# Reading a nanobody interface on an SMI1/KNR4 family protein

A tyrosine on a loop of the target, met by both CDR1 and CDR3 of a nanobody, is the landmark of this binding site. The target is an SMI1/KNR4 family protein from Flavobacteriales. All structures and binding effects described here are computed, and none is measured in an experiment.

The target sequence: MKIFFENYADDLQVETELPLEGSLSQAIEIFHNLPDYDGSYIGLMNQDGNTVQISKYDRFLFLVEIPVYQEQASYSVLFTYFQVMQLLEDLYKGFDPYNIKGLKFEQYLNQKATK

The starting nanobody: EVQVVESGGGLVQPGGSLRLSCAASGFSSSFSDVYVAWYRQAPGNQHERVAIIPDSGSTVYRDSVKGRFTISRDNAKNTGYLQMNSLKSEDTAVYYCATYERLTPFSRITIKYWGQGTQVTVSS

Predicted structure:
């Protein structure tokens, strides 16, 4: 699994375009260090290049997203802490992010994805 | 189409000040929901983020510019700014505005759009 992330509170990042190999324990550490509500996230990329991003949504829930950049869209679902921890373990066992249950498609009505 | 244009670069003496402007347009979202960041790149170096103003969070600065640089925005003018004070020769670089637009209204995923850069030279 490759990791990319942004932690705005600590000013630490690995750019999405240059993800780095990381262990499950490193992914969990980055996830645990995410600050509240500032747009910080952890992203994970599998061998096929499929990605999932996880960010703090509110006091109890996390936003889990799969990007669809060409359409300015994403698949998303809200997970509890335990569900995120289970997802991280499953991803490192080869679980495909597109098999996440409860994903809903979201898109801008006024999309301009050209260029 | 998203356009990002920097201005305000130039030649300045050490200890001087400059204000960079970042005019941006063509987003699917309101500019008030777009993140604004300033990056710089000196010859022979990798680019580095010097400041960012996320839509929901506090401004963040690289340690080497804290207390000297101030990022701000005027959402009515679709413009971001970088006020650079107490400039040093080490601040000589091309400065780039980067804007981050959310992938959807509810997403935490963003798309980056870059300007072409503006040169800042600090020299006696």
């Amino acid at each position: 699994m490759k990791i990319f992330f942004e932690n705005y509170a600590d000013d630490l990042q690995v750019e999405t375009e240059l993800p780095l190999e990381g262990s499950l324990s490193q992914a969990i550490e980055i996830f645990h260090n995410l600050p509240d509500y500032d747009g910080s996230y952890i992203g994970l990329m599998n061998q096929d290049g499929n990605t999932v991003q996880i960010s703090k949504y509110d006091r109890f829930l996390f936003l889990v997203e799969i990007p669809v950049y060409q359409e300015q869209a994403s698949y998303s679902v809200l997970f509890t802490y335990f569900q995120v921890m289970q997802l991280l373990e499953d991803l490192y066992k080869g679980f495909d992010p597109y098999n996440i249950k409860g994903l809903k498609f979201e898109q801008y009505l006024n999309q301009k994805a050209t260029k | 189409e998203v356009q990002v244009v920097e201005s305000g670069g130039g030649l300045v003496q050490p200890g001087g000040s400059l204000r960079l402007s970042c005019a941006a347009s063509g987003f699917s979202s309101s500019f008030s929901d777009v993140y604004v960041a300033w990056y710089r790149q000196a010859p022979g170096n990798q680019h580095e983020r010097v400041a960012i103003i996320p839509d929901s969070g506090s401004t963040v600065y690289r340690d080497s510019v804290k207390g000297r640089f101030t990022i701000s925005r005027d959402n009515a003018k679709n413009t971001g700014y970088l006020q650079m004070n107490s400039l040093k020769s080490e601040d000589t670089a091309v400065y780039y505005c980067a804007t981050y637009e959310r992938l959807t209204p509810f997403s935490r995923i963003t798309i980056k759009y870059w300007g072409q850069g503006t040169q800042v030279t600090v020299s006696s």

Numbering runs sequentially along each chain, with no antibody scheme, which makes the landmark target Y108. Mutations are always in the binder. Each candidate is made from the parent, the best design so far, and its mutations are carried forward only if it ranks above that parent.

## The three CDRs at the target surface

What does T104V do in CDR3, where the threonine rests against target A73 and E106?

It is predicted to be very damaging, and the candidate cannot be placed reliably on the target. Valine is nearly the same size as threonine but has a methyl in place of the hydroxyl. That polar group therefore seems to matter, perhaps for the shape of the loop or for the water around the target's glutamate.

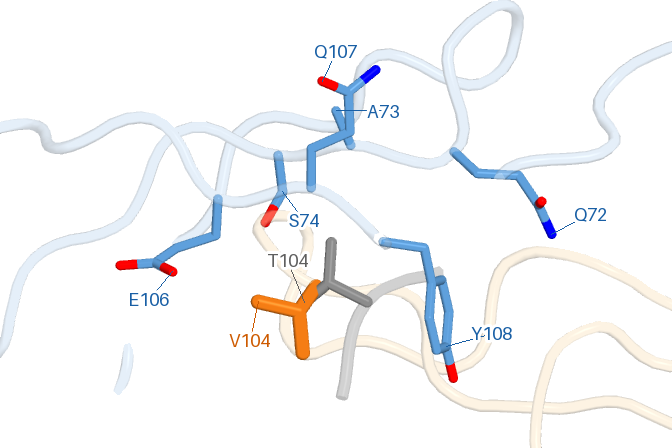
T104V laid onto the parent's pose near target A73, E106 and Q107, with the old side chain gray, the new one orange and target residues blue. Only one of the repeated predictions is pictured each time, with dashes for its possible hydrogen bonds; only those that persist from model to model count as bonds in the text.

How does S56N fare in CDR2, where the serine only grazes target Y37 and D38?

Computed binding stays about level, so the parent is kept. The asparagine just brushes target Y37, and the position probably lies too far out for a swap of small polar residues to count.

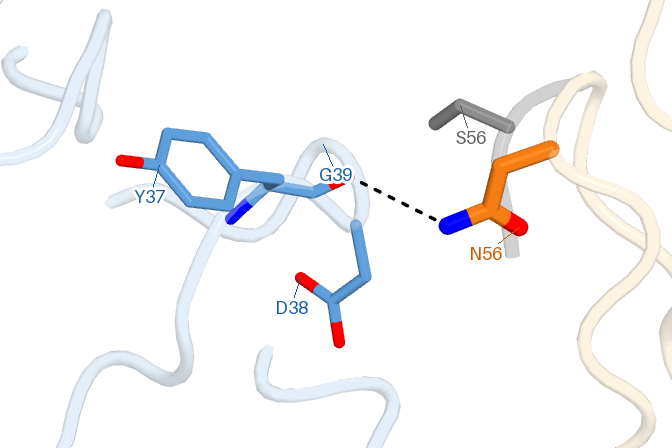
S56N beside target Y37, D38 and G39.

Binder S28 hydrogen-bonds to target Q72 and leans on target Y108, while binder Y61 hardly reaches target D11. What comes of S28T/Y61K?

The pair is predicted to boost binding, and this candidate becomes the parent. Both new residues keep the old contacts, and a salt bridge appears elsewhere, between binder K112 and target E15. Threonine may steady CDR1, and lysine may suit the acidic surface nearby, but this comparison alone cannot divide the credit.

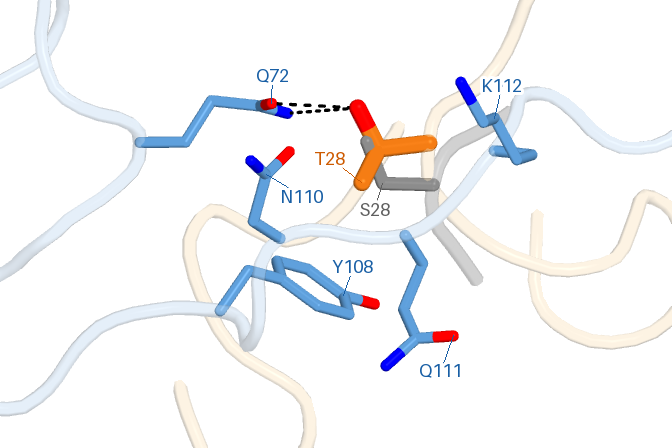
S28T with target Q72, Y108 and Q111.

## CDR3 and the surface around target P67 and Y69

Binder I109 nestles among target Q53, E65, P67 and Y69. What is the effect of I109Y?

Computed binding goes down sharply, and no dependable bound arrangement emerges. The likely reason is that a long ring with a polar tip cannot fit a space that suits a compact aliphatic side chain.

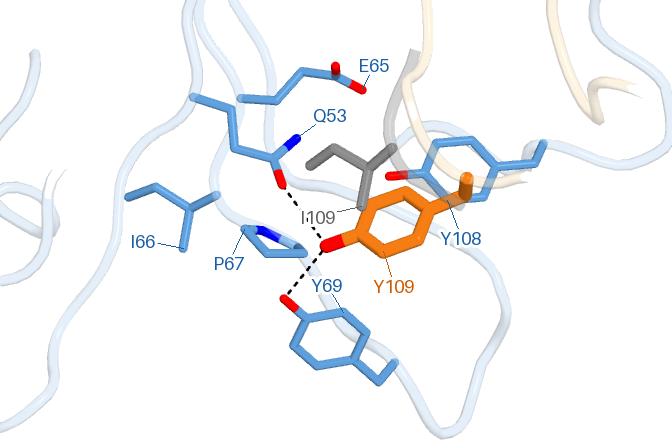
I109Y among target Q53, E65, P67 and Y69.

What about L103N, at a leucine that lies across target P67, Y69, Q72 and A73?

The predicted effect is strongly negative, and the binder's placement becomes uncertain. Asparagine resembles leucine in outline, but its amide is costly to strip of water, which suggests that this patch needs a nonpolar partner.

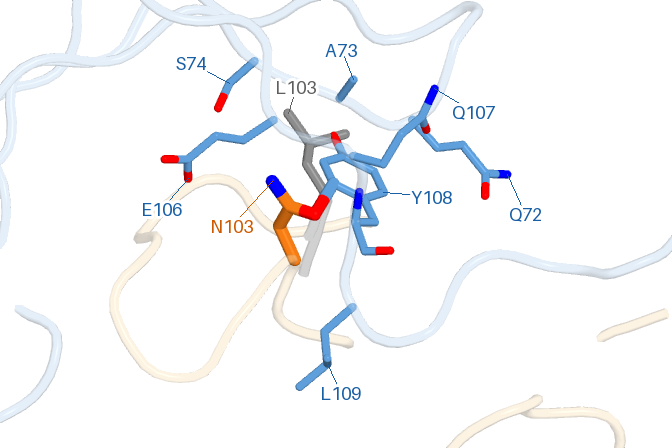
L103N near target Q72, A73, S74 and Y108.

Binder I111 sits against the ring of target Y69. How does I111R compare?

It is expected to hurt. The arginine still lies along target Y69 and adds a hydrogen bond to its backbone. Farther away, binder R62 engages target Y8, while binder V60 leaves target Y8 and D11. The new hydrogen bonds apparently do not repay that rearrangement and the exchange of a hydrophobic side chain for a charged one.

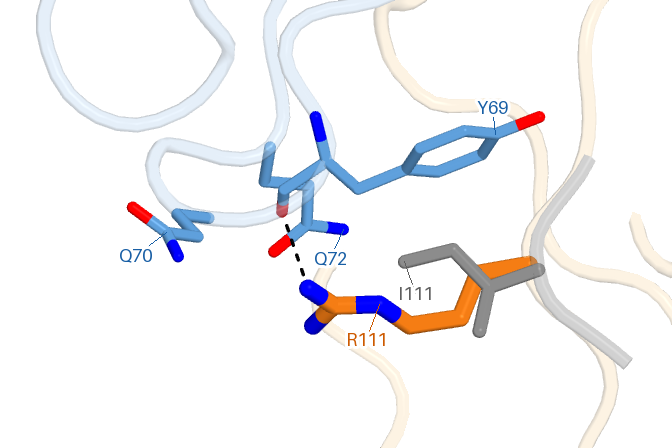
I111R beside target Y69, Q70 and Q72.

## The flanks of CDR3 and the face of CDR2

In the parent, binder R102 skims target Q72 and Y108, and binder K112 forms salt bridges with target E15 and E17. What follows from R102Q/K112Q?

Together they are predicted to diminish binding greatly, leaving no trustworthy model of the complex. Glutamine cannot form salt bridges, so lost attraction to the acidic loop is a plausible cause, although neither mutation is tested alone.

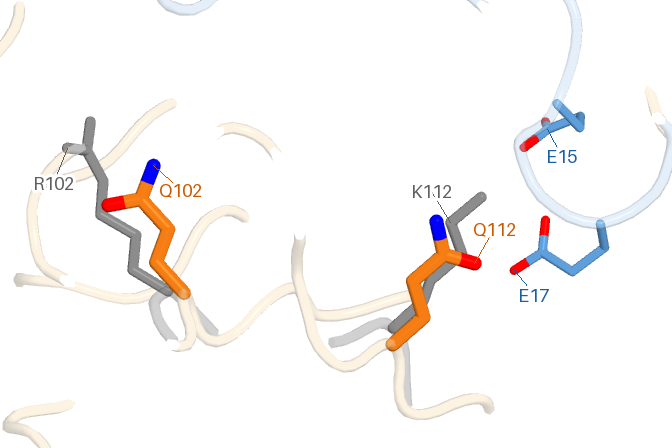
R102Q/K112Q laid onto the parent's pose, with target E15 and E17.

What does I52E/R102K do, given that the isoleucine rests on target Y8 and the arginine makes only glancing contact with target Q72 and Y108?

Computed binding goes down. The glutamate gives up target Y8 and merely grazes target Y37, while the lysine stays at the edge of target Y108. Binder V60 loses its contacts, although binder R62 pairs with target D11 and binder R108 reaches target K56 and L63. A charge replacing a nonpolar contact looks the harsher change, but the two effects are not separated.

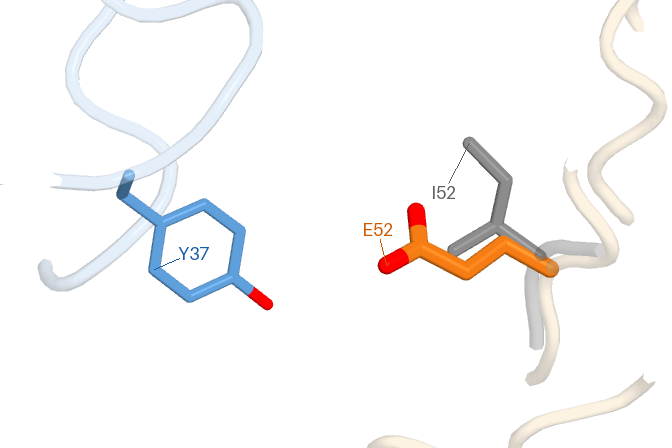
I52E near target Y37, with the parent laid onto the new pose.

And I52L/L103T, which alters both the isoleucine on target Y8 and the leucine spanning target P67, Y69, Q72 and A73?

This combination is predicted to be damaging. Binder L52 keeps hold of target Y8, though binder V60 slips off it. The threonine retains target Q72 and A73 but no longer covers target P67 and Y69. New hydrogen bonds from the CDR3 backbone to target Q72 and Y108 seem not to make up for the shorter reach, though either mutation may contribute.

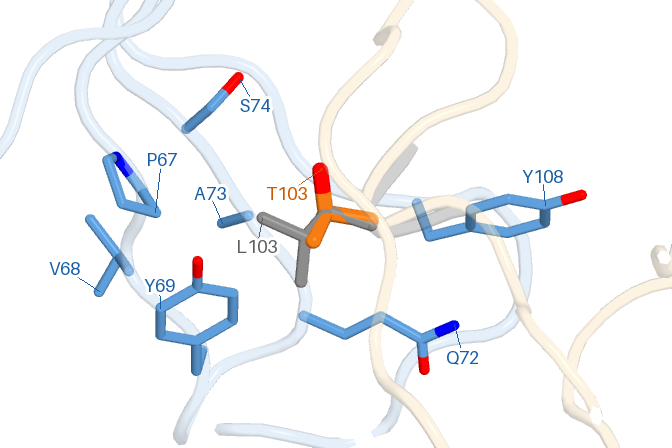
L103T with target P67, Y69, Q72, A73 and Y108.

## From the central strands to target Y108

With the parent's leucine still covering target P67, Y69, Q72 and A73, what does L103Y bring?

It is expected to hurt badly. The tyrosine ends up outside that patch, in faint contact with target Q107 and Y108, and the whole binder shifts. Binder T28 loses its hydrogen bond to target Q72, and binder V60 parts from target Y8 and D11. The ring is probably too large for the leucine's place.

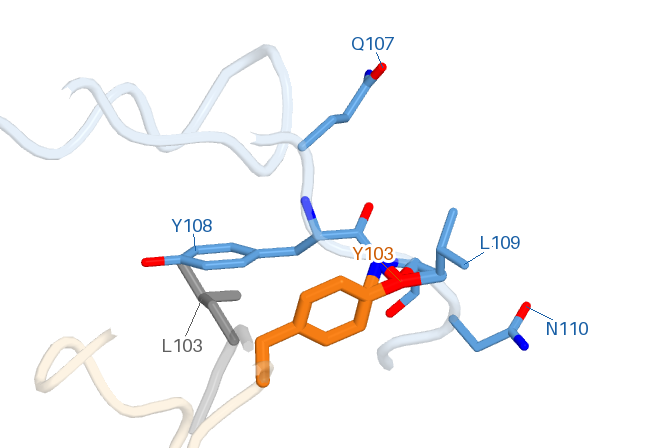
L103Y near target Q107 and Y108, with the parent laid onto the new pose.

How does I109L behave, where the isoleucine meets target Q53, E65, P67 and Y69?

The predicted effect is negative. Leucine keeps the other partners but misses target Y69, and binder S29 and V60 lose their contacts too. Since the two side chains are isomers, the position of the branch appears to matter as well as hydrophobicity.

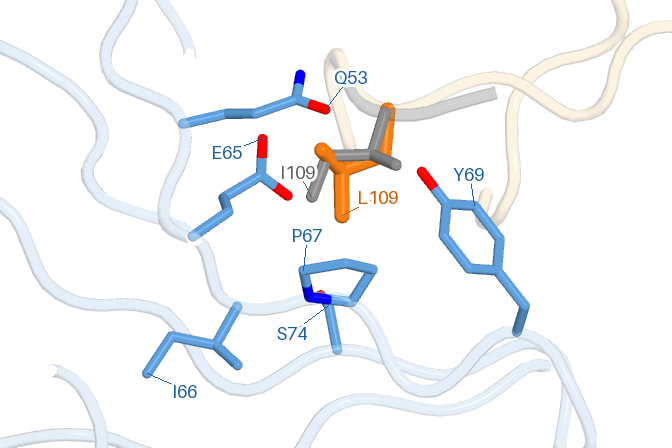
I109L among target Q53, E65, P67 and Y69.

In CDR1, binder S29 lies against target Y108. What happens with S29F?

It is predicted to be tolerated, with no clear gain, so the serine stays. Phenylalanine meets the same tyrosine, and binder Y39 picks up target E15. Meanwhile binder T28, R49 and T104 lose their respective interactions with target Q72, D11 and E106, so gains and losses may cancel.

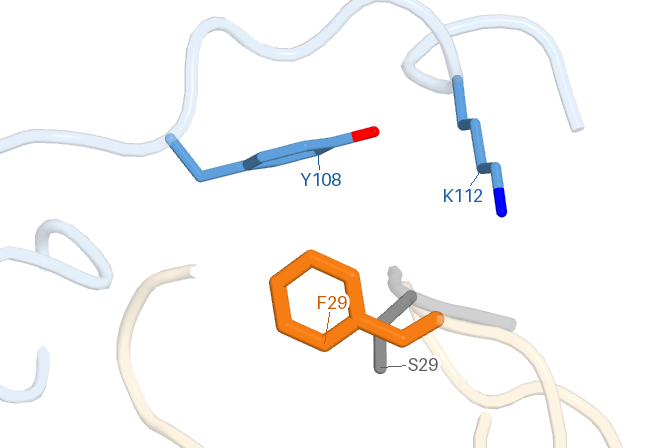
S29F beside target Y108 and target K112.

What is the result of L103W/P105V, replacing the leucine on the patch around target P67 and the proline that lies on target Y108?

Computed binding falls steeply, and the candidate finds no convincing position on the target. An oversized tryptophan would agree with the result for L103Y, but losing the proline's restraint on the loop could also play a part.

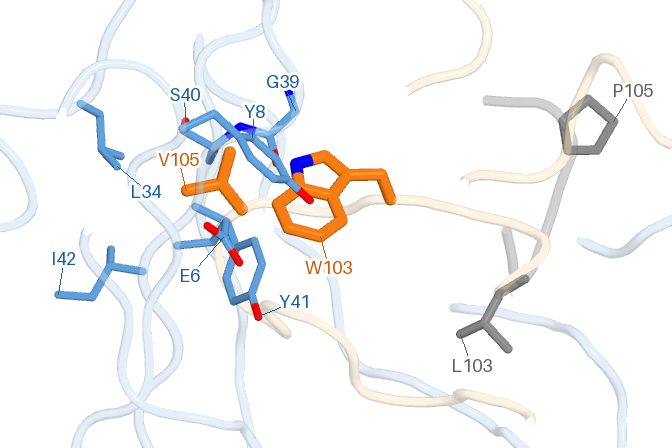
L103W/P105V laid onto the parent's pose, with target E6, Y8, G39 and Y41.

## The CDR2 loop

Binder P54 has no lasting contact with the target. Does P54L change anything?

It is predicted to be advantageous, and the candidate becomes the parent. The leucine reaches target Y8, the helix residue that binder I52 and V60 also touch. Covering more of that aromatic ring probably explains the gain, which comes even though the salt bridge from binder K112 to target E15 is lost.

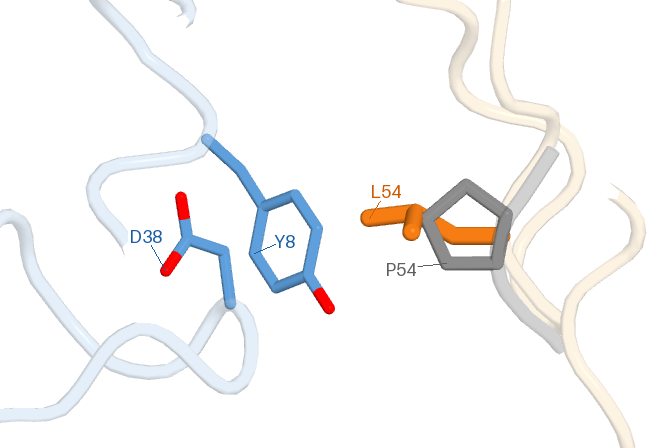
P54L with target Y8 and D38.

## The tip of CDR3 near target E65

Binder S107 hydrogen-bonds to target E65. What does S107R do there?

It is predicted to diminish binding severely. The arginine forms no salt bridge with that glutamate and only brushes target Y108. Binder K112 regains target E15, but binder H47 loses it, and binder E101 loses a hydrogen bond to target Q72. The spot seems to have room for a short hydroxyl, and an opposite charge is of little use if the side chain cannot fit.

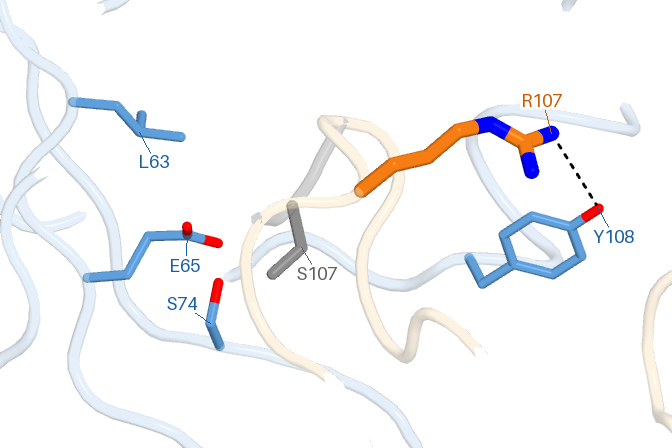
S107R near target L63, E65, S74 and Y108.

Binder P105 rests on target Y108, while binder R108 touches target S55 and hydrogen-bonds through its backbone to target E65. How does P105I/R108H fare?

Computed binding is essentially unchanged, and neither mutation is kept. The isoleucine extends from target Y108 to target Q111, K112 and K115, with a backbone hydrogen bond to that glutamine. The histidine keeps the arginine's contacts, adding target G39 and a hydrogen bond to target S55. These richer contacts do not explain the flat result.

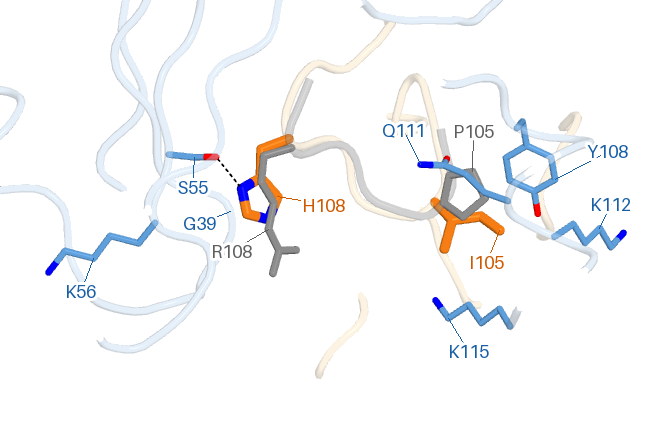
P105I/R108H with target G39, S55, Y108, Q111 and K115.

## Around target D11, S55 and Q72

Binder K61 is only just within reach of target D11. What happens when K61Y restores the starting residue?

The predicted effect is neutral, and the parent keeps its lysine. Tyrosine is just as marginal a partner for target D11. This suggests that the earlier gain from S28T/Y61K owes more to the threonine, although the parent now also carries P54L.

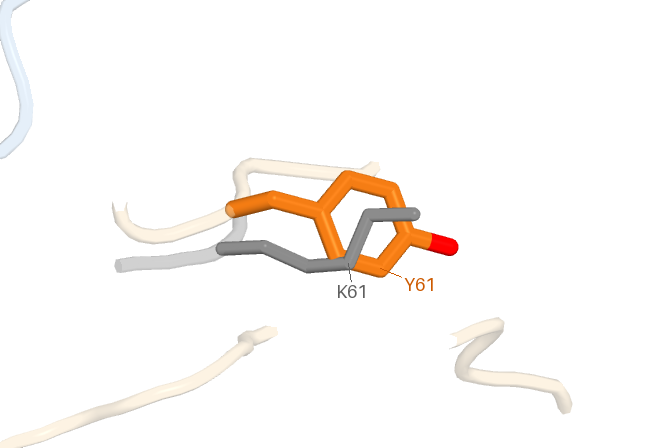
K61Y, with no target residue close enough to be drawn.

What about R108V, at the arginine that touches target S55 and offers its backbone to target E65?

It is expected to help, and this candidate takes over as the parent. Valine preserves the backbone hydrogen bond and fits against target G39, Y41 and S55. A short, branched side chain may fill this spot more snugly than arginine or histidine, while favoring an extended backbone next to the target's strands.

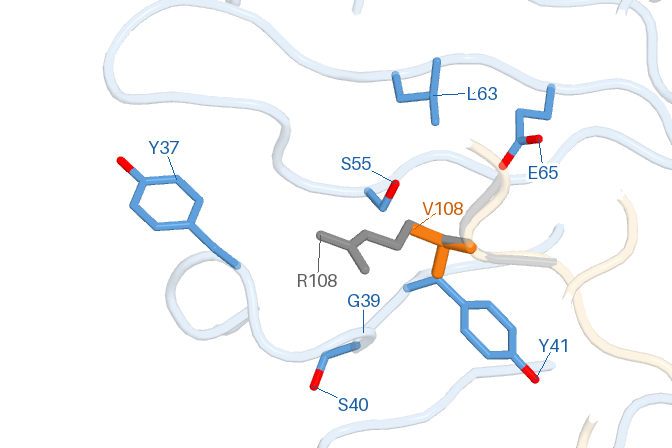
R108V among target G39, Y41, S55 and E65.

Binder E101 hydrogen-bonds to target Q72. What does E101Y do?

Computed binding goes down. The tyrosine gives up that bond and makes only slight contact with target Y108. Binder T28 also comes away from target Q72, and the backbone of binder R102 loses its bond to target Y108. The glutamate thus appears to support a polar network shared by CDR1 and CDR3.

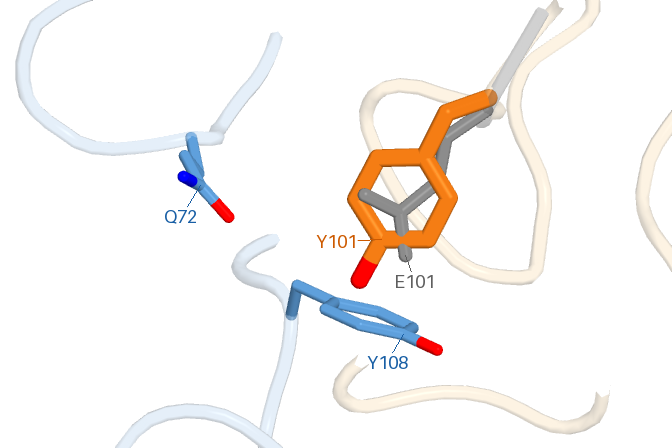
E101Y beside target Q72 and Y108.

## The interface as a whole

The best design of the series carries S28T/P54L/Y61K/R108V. Its predicted binding is far better than that of the starting nanobody, and its interface is modelled with confidence.

Its sequence: EVQVVESGGGLVQPGGSLRLSCAASGFTSSFSDVYVAWYRQAPGNQHERVAIILDSGSTVKRDSVKGRFTISRDNAKNTGYLQMNSLKSEDTAVYYCATYERLTPFSVITIKYWGQGTQVTVSS

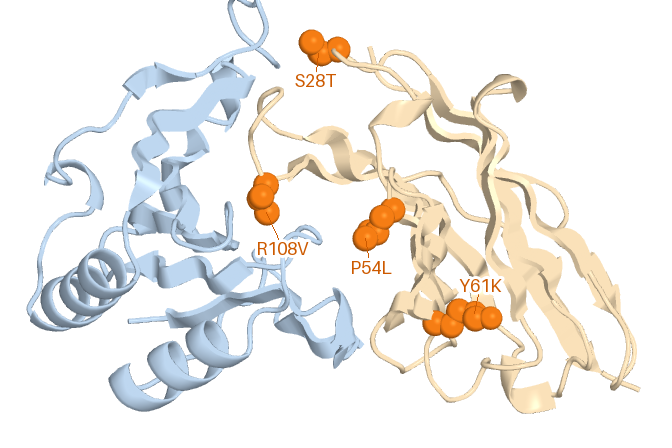
The whole final complex, with the target pale blue, the binder pale orange and the side chains that differ from the start as orange spheres.

The predictions favor a binder whose CDR3 carries the interface with closely fitted aliphatic side chains. Leucine at 103 and isoleucine at 109 and 111 cover the surface around target P67 and Y69, and valine at 108 meets target G39, Y41 and S55. Between them, small hydroxyl residues are preferred: threonine at 104 beside target E106, and serine at 107 bonded to target E65.

On one side of this core, the predictions favor binder E101 and probably T28 as hydrogen-bond partners for target Q72. On the other, they favor nonpolar cover for target Y8 from binder I52, L54 and V60. The nearby acidic residues have polar or basic partners, with binder R49 pairing with target E6 and D11 and binder H47 bonding to target E15, though neither framework position is varied here. Binder positions 29, 56 and 61 accept the alternatives tried.

The predictions argue against aromatic rings at binder positions 101, 103 and 109, polar residues at 103, arginine at 107 or 111, and removing the positive charges at 102 and 112 together. Even close substitutions such as T104V and I109L are disfavored, so within CDR3 this target appears to reward exact shape and well-placed polar groups more than added bulk.